The binder covered a patch of strands and neighbouring loops on dihydroorotase from Gemmatimonadota, a surface where hydrophobic side chains and glycines lay among several arginines.

Target sequence, possibly a single domain of the enzyme: MTTTVRVFVNGRGLDAPAGGTALDAVSVHSSADAAAVHEGRLLVTDSRGLPVPADTPLFNGALFRLIPNRERDAADPATQFDS

Starting design, a helical minibinder of 94 residues: DFSIFFIIFFIIRELLRKSGPKRLVRKIERLAFEFLELARNNPEDFNIIFRRFLTDSIDLLEEIEKEADDKDEEEKEEFRLLKKALKKYLKIQQ

A model of the two together, with the target as the first chain:
Amino acid sequence: MTTTVRVFVNGRGLDAPAGGTALDAVSVHSSADAAAVHEGRLLVTDSRGLPVPADTPLFNGALFRLIPNRERDAADPATQFDS
Amino acid sequence: DFSIFFIIFFIIRELLRKSGPKRLVRKIERLAFEFLELARNNPEDFNIIFRRFLTDSIDLLEEIEKEADDKDEEEKEEFRLLKKALKKYLKIQQ
Repeated sequence: MTTTVRVFVNGRGLDAPAGGTALDAVSVHSSADAAAVHEGRLLVTDSRGLPVPADTPLFNGALFRLIPNRERDAADPATQFDS
Repeated sequence: DFSIFFIIFFIIRELLRKSGPKRLVRKIERLAFEFLELARNNPEDFNIIFRRFLTDSIDLLEEIEKEADDKDEEEKEEFRLLKKALKKYLKIQQ
């Protein structure tokens, strides 16, 4: 097994594979959330709240948050009428 | 520990309040909130989390330098010195 890096998903620290990606870190956090990211239901954002690709490389101290994809939420009546 | 964090946060926020854009005051306050949440929930990861706060704060200070044309030269120097001090501190924190 290769070494790990320390990362944070939704405010929780975890060890993810060195050389892995943001999706790998999300998979360690929650396989259900990883599936939602893969399906486009969740977006991965960085420490500034900006969306990043799921294949973003990991490093020690990488910070990710998972947010609902607004296009998926647009099917929700409450979000469709935001104008 | 948290004393150093609060000193750094206060210094940055006060300089921004006096001579920076209002949007950057909100940004440093958001960064500080993120730091406190992460450090509270992951106390053994304090050093990694603090390095993240310092890195993001340095990036914020560089936004000021890009907008510096209208600022007082003494205030611009204070931001530059603070940025340099943070970079030096971050380098030691490796």

All structures and binding outcomes here came from computational prediction, and none was measured. Each trial mutated the best design so far, called the reference, and was compared with it.

## Trial 1: R52Y

R52Y ranked worse than the starting design. R52, on the binder's helix 3, had rested against target F59. The tyrosine variant could not be placed reliably on the target, so no new contacts explained the loss.

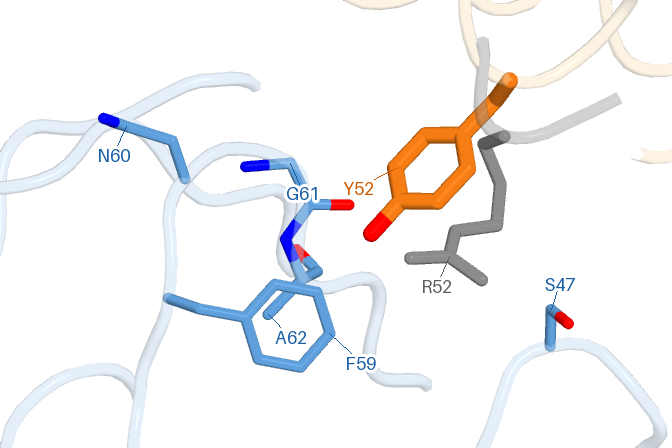
R52Y beside target S47 and F59 to A62, with the old side chain gray, the new one orange and target residues blue. Only one of the repeated predictions is pictured each time, with dashes for its possible hydrogen bonds; the description keeps to bonds found in a majority of the models.

## Trial 2: R52Q/I64A

R52Q/I64A left the ranking about the same. Q52 kept the contact with target F59 and added G61, while binder I48 lost target F8. Position 64, also on helix 3, had no consistent contact before or after. A positive charge at 52 appeared dispensable.

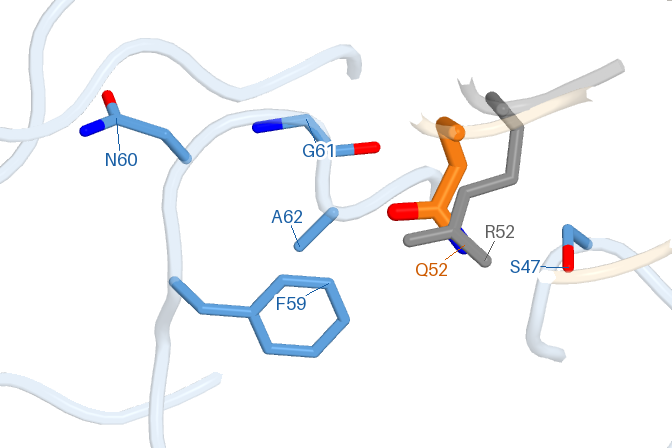
R52Q near target S47 and F59 to A62.

## Trial 3: D45L

D45L gave a large predicted loss. In a binder loop, D45 had packed against target R6 and F8 and formed a salt bridge with R6. Leucine cannot pair with that charge, which may be why no dependable binding pose emerged.

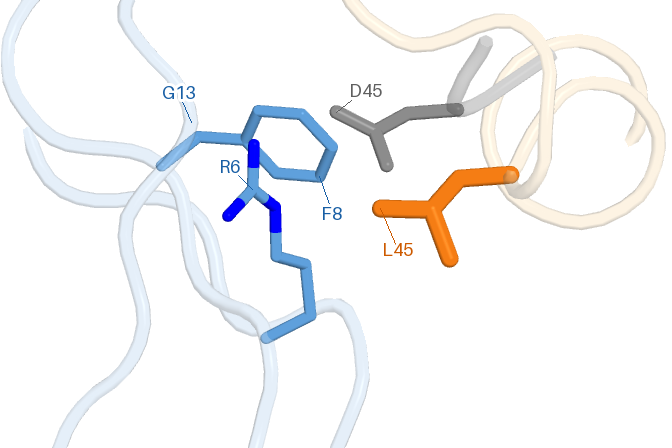
D45L with target R6, F8 and G13.

## Trial 4: L38F

L38F was predicted to leave binding essentially unchanged. On helix 2, phenylalanine retained leucine's contacts with target F8, G11 and L63 and also reached R65. Binder R30 gained target R48 and binder R52 gained L63, while binder I48 lost F8. The site seemed to accept a larger hydrophobic group without rewarding it.

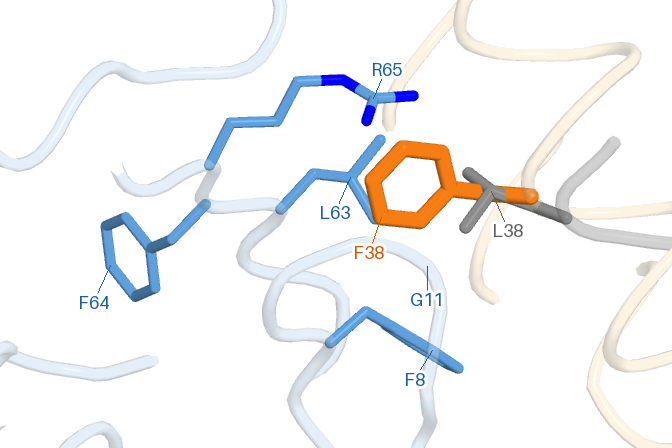
L38F among target F8, G11, L63, F64 and R65.

## Trial 5: N42D/R52K

N42D/R52K ranked far worse. Binder loop residue N42 had touched target F8 and hydrogen-bonded to the backbone of G11 and G13, and binder R52 had touched F59. Aspartate lacks asparagine's hydrogen bond donor, a possible cause, but the variant's pose was uncertain and the lysine could also have contributed.

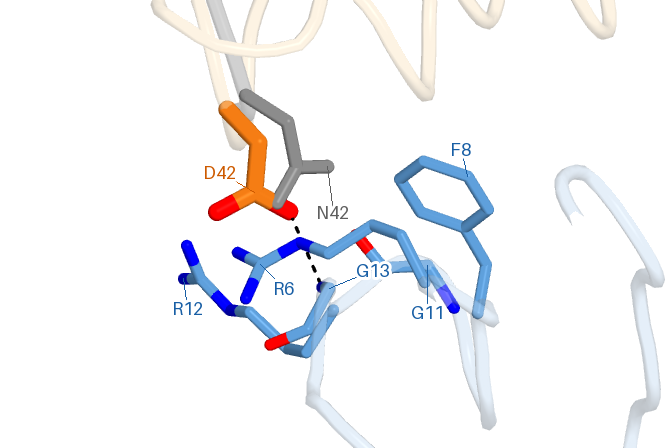
N42D beside target R6, F8 and G11 to G13.

## Trial 6: R52A

R52A ranked about level with the reference. Alanine touched target G61 in place of F59. On helix 2, L31 and F35 gained target S47 and F35 also gained L63, while binder E37 lost its salt bridge to R65 and binder I48 lost F8. These shifts may have cancelled out.

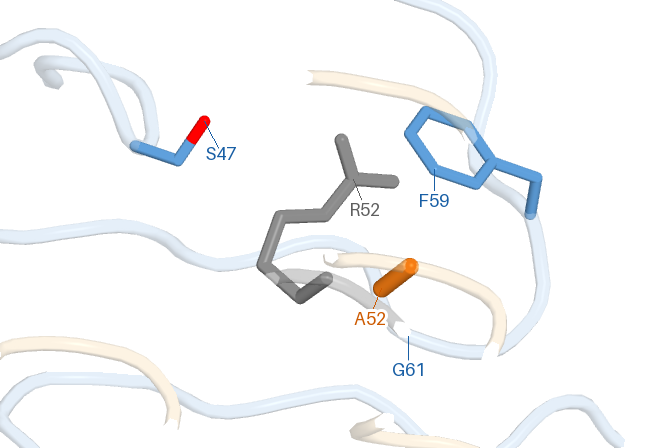
R52A with target S47, F59 and G61.

## Trial 7: F2I

F2I made no appreciable difference to the ranking. Neither side chain at this helix 1 position steadily touched the target. The bridge from binder E37 to target R65 disappeared again, suggesting that it contributed little.

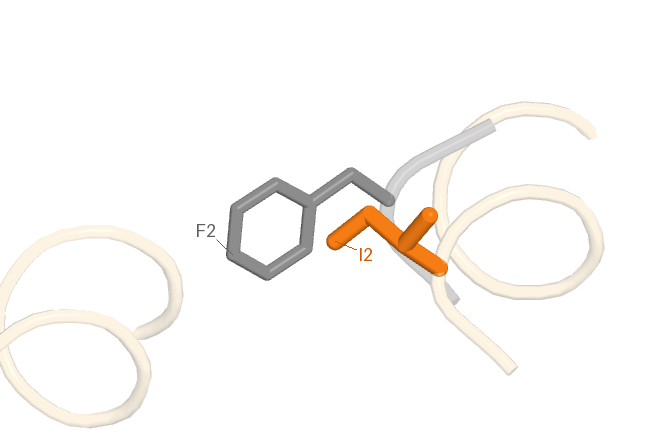
F2I, with no target residue near enough to draw.

## Trial 8: Y89L

Y89L was also neutral in the prediction. This helix 4 position made no lasting target contact in either form. Binder F35 picked up target L63, binder R52 picked up G61, and the E37 bridge was lost.

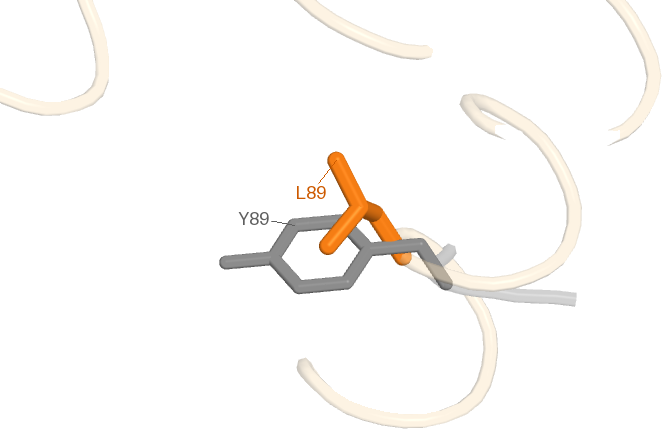
Y89L, with no target residue in drawing range.

## Trial 9: D45E/R52H

D45E/R52H was expected to reduce affinity sharply. The original residues had bridged to target R6 and packed against F59, respectively. With no trustworthy pose for the variant, the loss could not be assigned to either mutation. The starting design remained the reference.

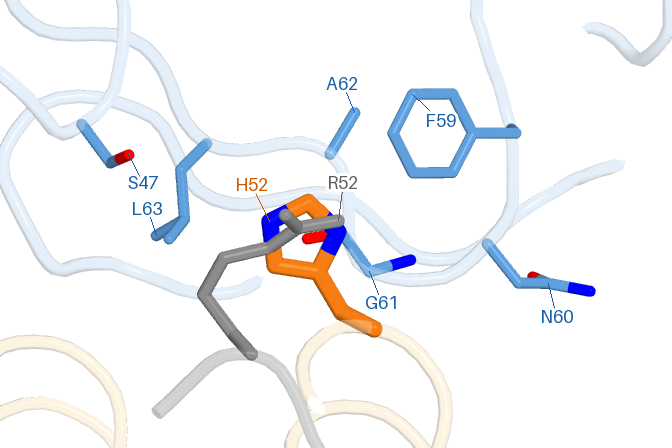
R52H near target S47 and F59 to L63.

## Trial 10: E34Q/I48L

E34Q/I48L produced a large predicted gain and became the reference. On helix 2, E34 had formed a salt bridge with target R65, whereas Q34 hydrogen-bonded to the S47 backbone and packed against S47 and L63. On helix 3, L48 kept isoleucine's contacts with target R6 and F8 and added N60 and G61. Binder E44 also gained a bridge to R6.

Glutamine can donate a hydrogen bond where glutamate cannot, and leucine's branch, farther from the backbone, may have fitted the target loop better. Neither mutation was tested alone, so the credit belonged to the pair.

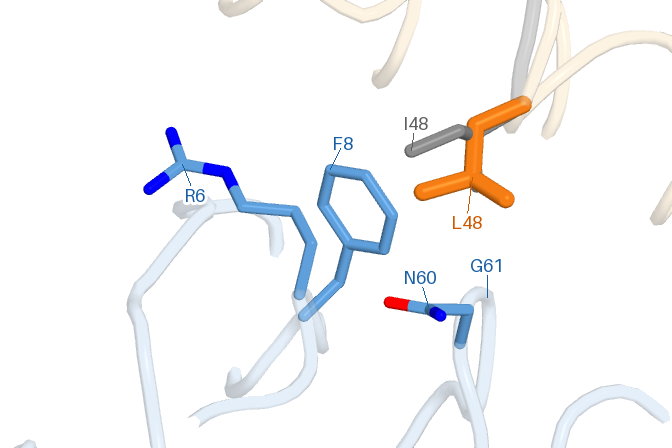
I48L with target R6, F8, N60 and G61.

## Trial 11: N42Y

N42Y was predicted to strengthen binding and was carried forward. Tyrosine kept the packing against target F8 and the hydrogen bond to the G13 backbone, gave up the bond to G11, and added packing against R12 and G13. Its ring plausibly covered more of the strand while preserving a polar anchor. Elsewhere, binder R52 gained target S47 and binder D56 gained R48, while the E44 bridge and binder L48's contact with F8 were lost.

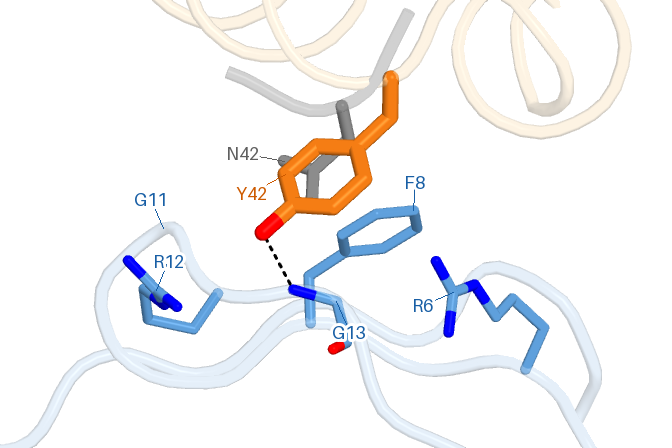
N42Y against target R6, F8 and G11 to G13.

## Trial 12: D45E/D56E

D45E/D56E ranked far worse. E45 still bridged to target R6 but no longer touched F8. On helix 3, E56 kept the hydrogen bond to target S47 and replaced packing against R48 with a salt bridge. Among other shifts, binder Q34 lost target L63 while F35 gained it. Both charges were preserved, so the extra length probably disturbed the fit at one or both sites.

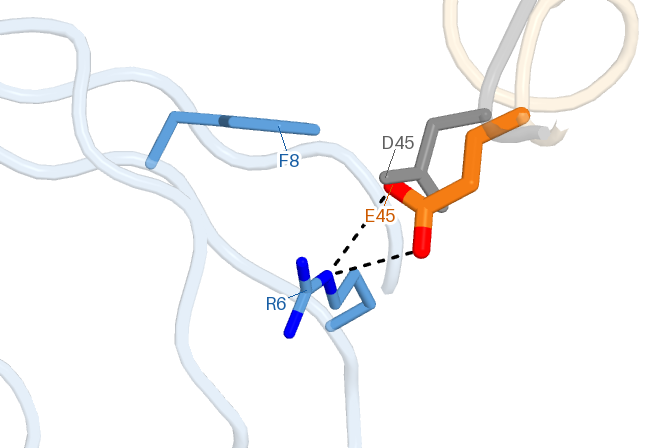
D45E next to target R6 and F8.

## Trial 13: L48H/D56N

A large predicted loss followed L48H/D56N. Binder L48 had lain against target R6, N60 and G61, and D56 had engaged S47 and R48. The variant had no reliable placement. A polar ring at a packing position, or the removal of a negative charge near arginine, could have been responsible.

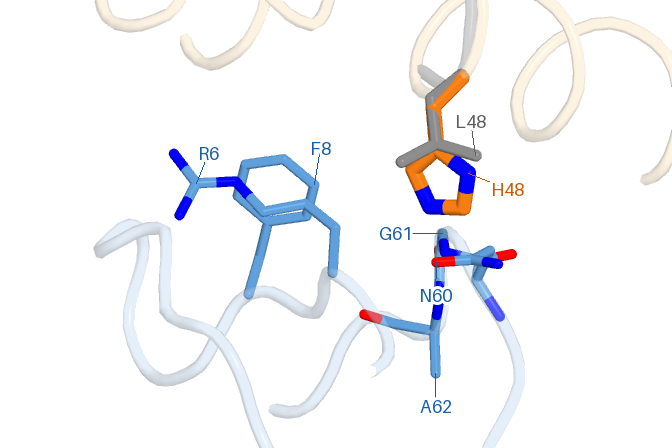
L48H, laid onto the earlier design's pose, with target R6, F8 and N60 to A62.

## Trial 14: L38M/R52I

L38M/R52I was predicted to weaken binding. M38 held target F8 and L63 but lost G11, and I52 exchanged S47 and F59 for F8, G61 and L63. Binder D59 gained packing against target R48, while Q34 lost its bond to the S47 backbone. The new packing apparently did not make up for the losses.

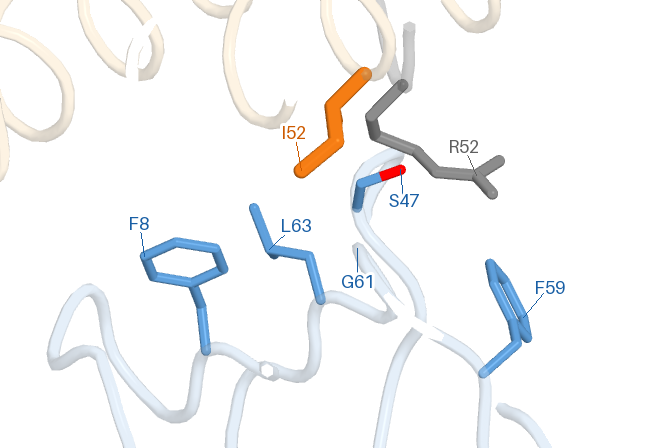
R52I among target F8, S47, F59, G61 and L63.

## Trial 15: Q34M/Y42F

Q34M/Y42F was expected to reduce affinity greatly. M34 touched target S47 but lost the backbone hydrogen bond and the L63 contact. F42 packed against the same residues as tyrosine but, lacking the hydroxyl, made no bond to target G13. This suggested that at least one of these backbone bonds mattered, without showing which.

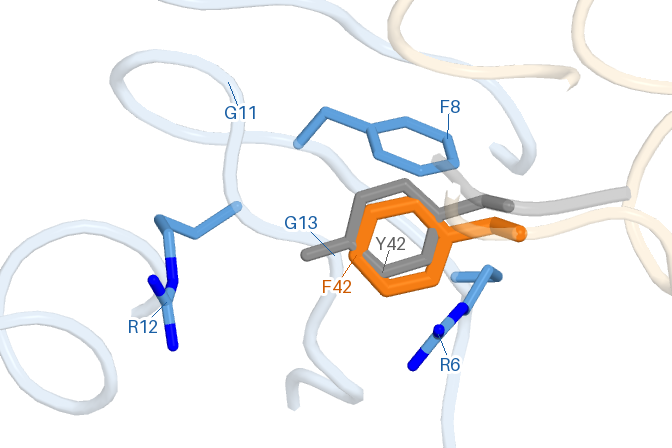
Y42F beside target R6, F8 and G11 to G13.

## Trial 16: D56Y/D59W

D56Y/D59W ranked far worse than the reference. Both helix 3 aromatics packed against target R48, and W59 reached L50, but D56's hydrogen bond to S47 and D59's salt bridge to R48 were gone. Binder Q34 also lost its S47 bond and L63 contact. Bulk seemed a poor substitute for polar pairing here.

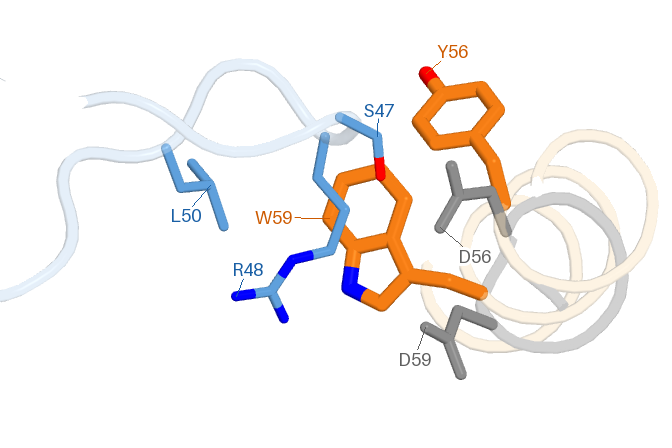
D56Y/D59W with target S47, R48 and L50.

## Trial 17: K27Q/R30T

K27Q/R30T ranked better and became the reference. On helix 2, K27 had made no steady contact, whereas Q27 hydrogen-bonded to target R48 and packed against R48 and L50. T30 traded arginine's bond to the target S47 backbone for packing against R48. Binder Q34 gained a bond to target R65 and F35 gained S47 and L63, although R52 lost S47 and D56 lost R48. Removing two positive charges may have eased the approach to target R48.

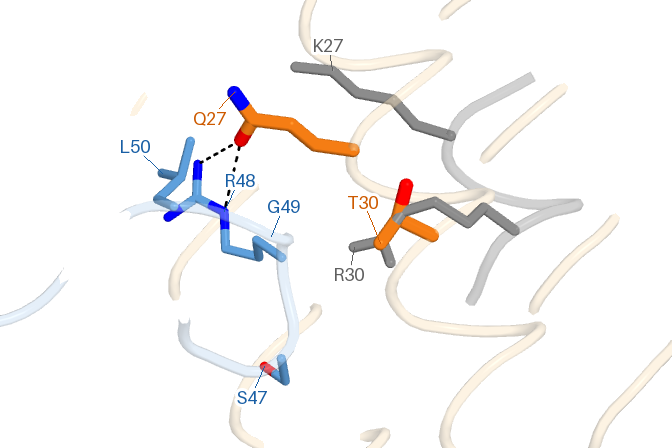
K27Q/R30T along target S47, R48, G49 and L50.

## Trial 18: R52K

R52K brought a predicted loss and was not kept. Lysine touched target L63 instead of F59 and G61, and binder Q27 and T30 lost their packing against the target. Charge alone evidently did not reproduce arginine's fit.

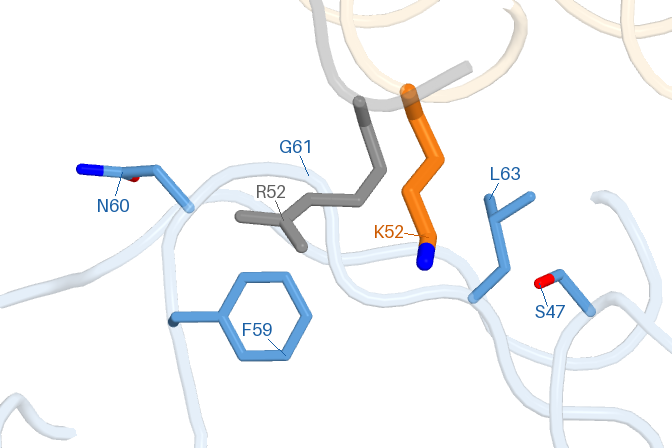
R52K near target S47, F59, N60, G61 and L63.

## What the target wants from a binder

The best design came from trial 17. It carried K27Q/R30T/E34Q/N42Y/I48L and ranked far better than the start, with a confidently predicted interface.

Final sequence: DFSIFFIIFFIIRELLRKSGPKRLVRQIETLAFQFLELARNYPEDFNLIFRRFLTDSIDLLEEIEKEADDKDEEEKEEFRLLKKALKKYLKIQQ

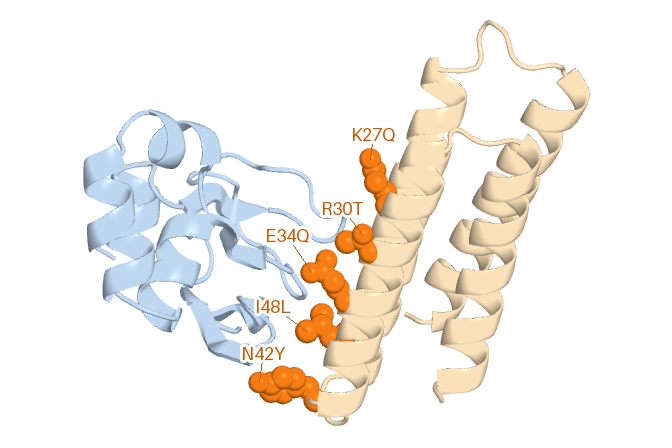
The final complex, with the target pale blue, the binder pale orange and side chains that differ from the start as orange spheres.

The predictions favored a hydrophobic centre, with binder F35, L38 and I49 covering target F8 and L63, and binder L48 reaching N60 and G61. Around it they favored side chains that both packed and hydrogen-bonded to the target backbone: glutamine at 34 and tyrosine at 42, the latter being the only gain isolated by a single mutation.

Near the target's arginines, the preferred binder residues were short acids or neutral polar groups: D45 at R6, and Q27, T30, D56 and D59 around S47 and R48. Binder position 52 tolerated alanine and, in a pair, glutamine, but tyrosine and lysine ranked worse, so neither size nor charge gave a simple rule.

The predictions argued against leucine at 45 and, on the evidence of paired mutations, against lengthening the aspartates at 45 and 56, removing the hydrogen bond donors at 34 and 42, or placing large aromatics at 56 and 59.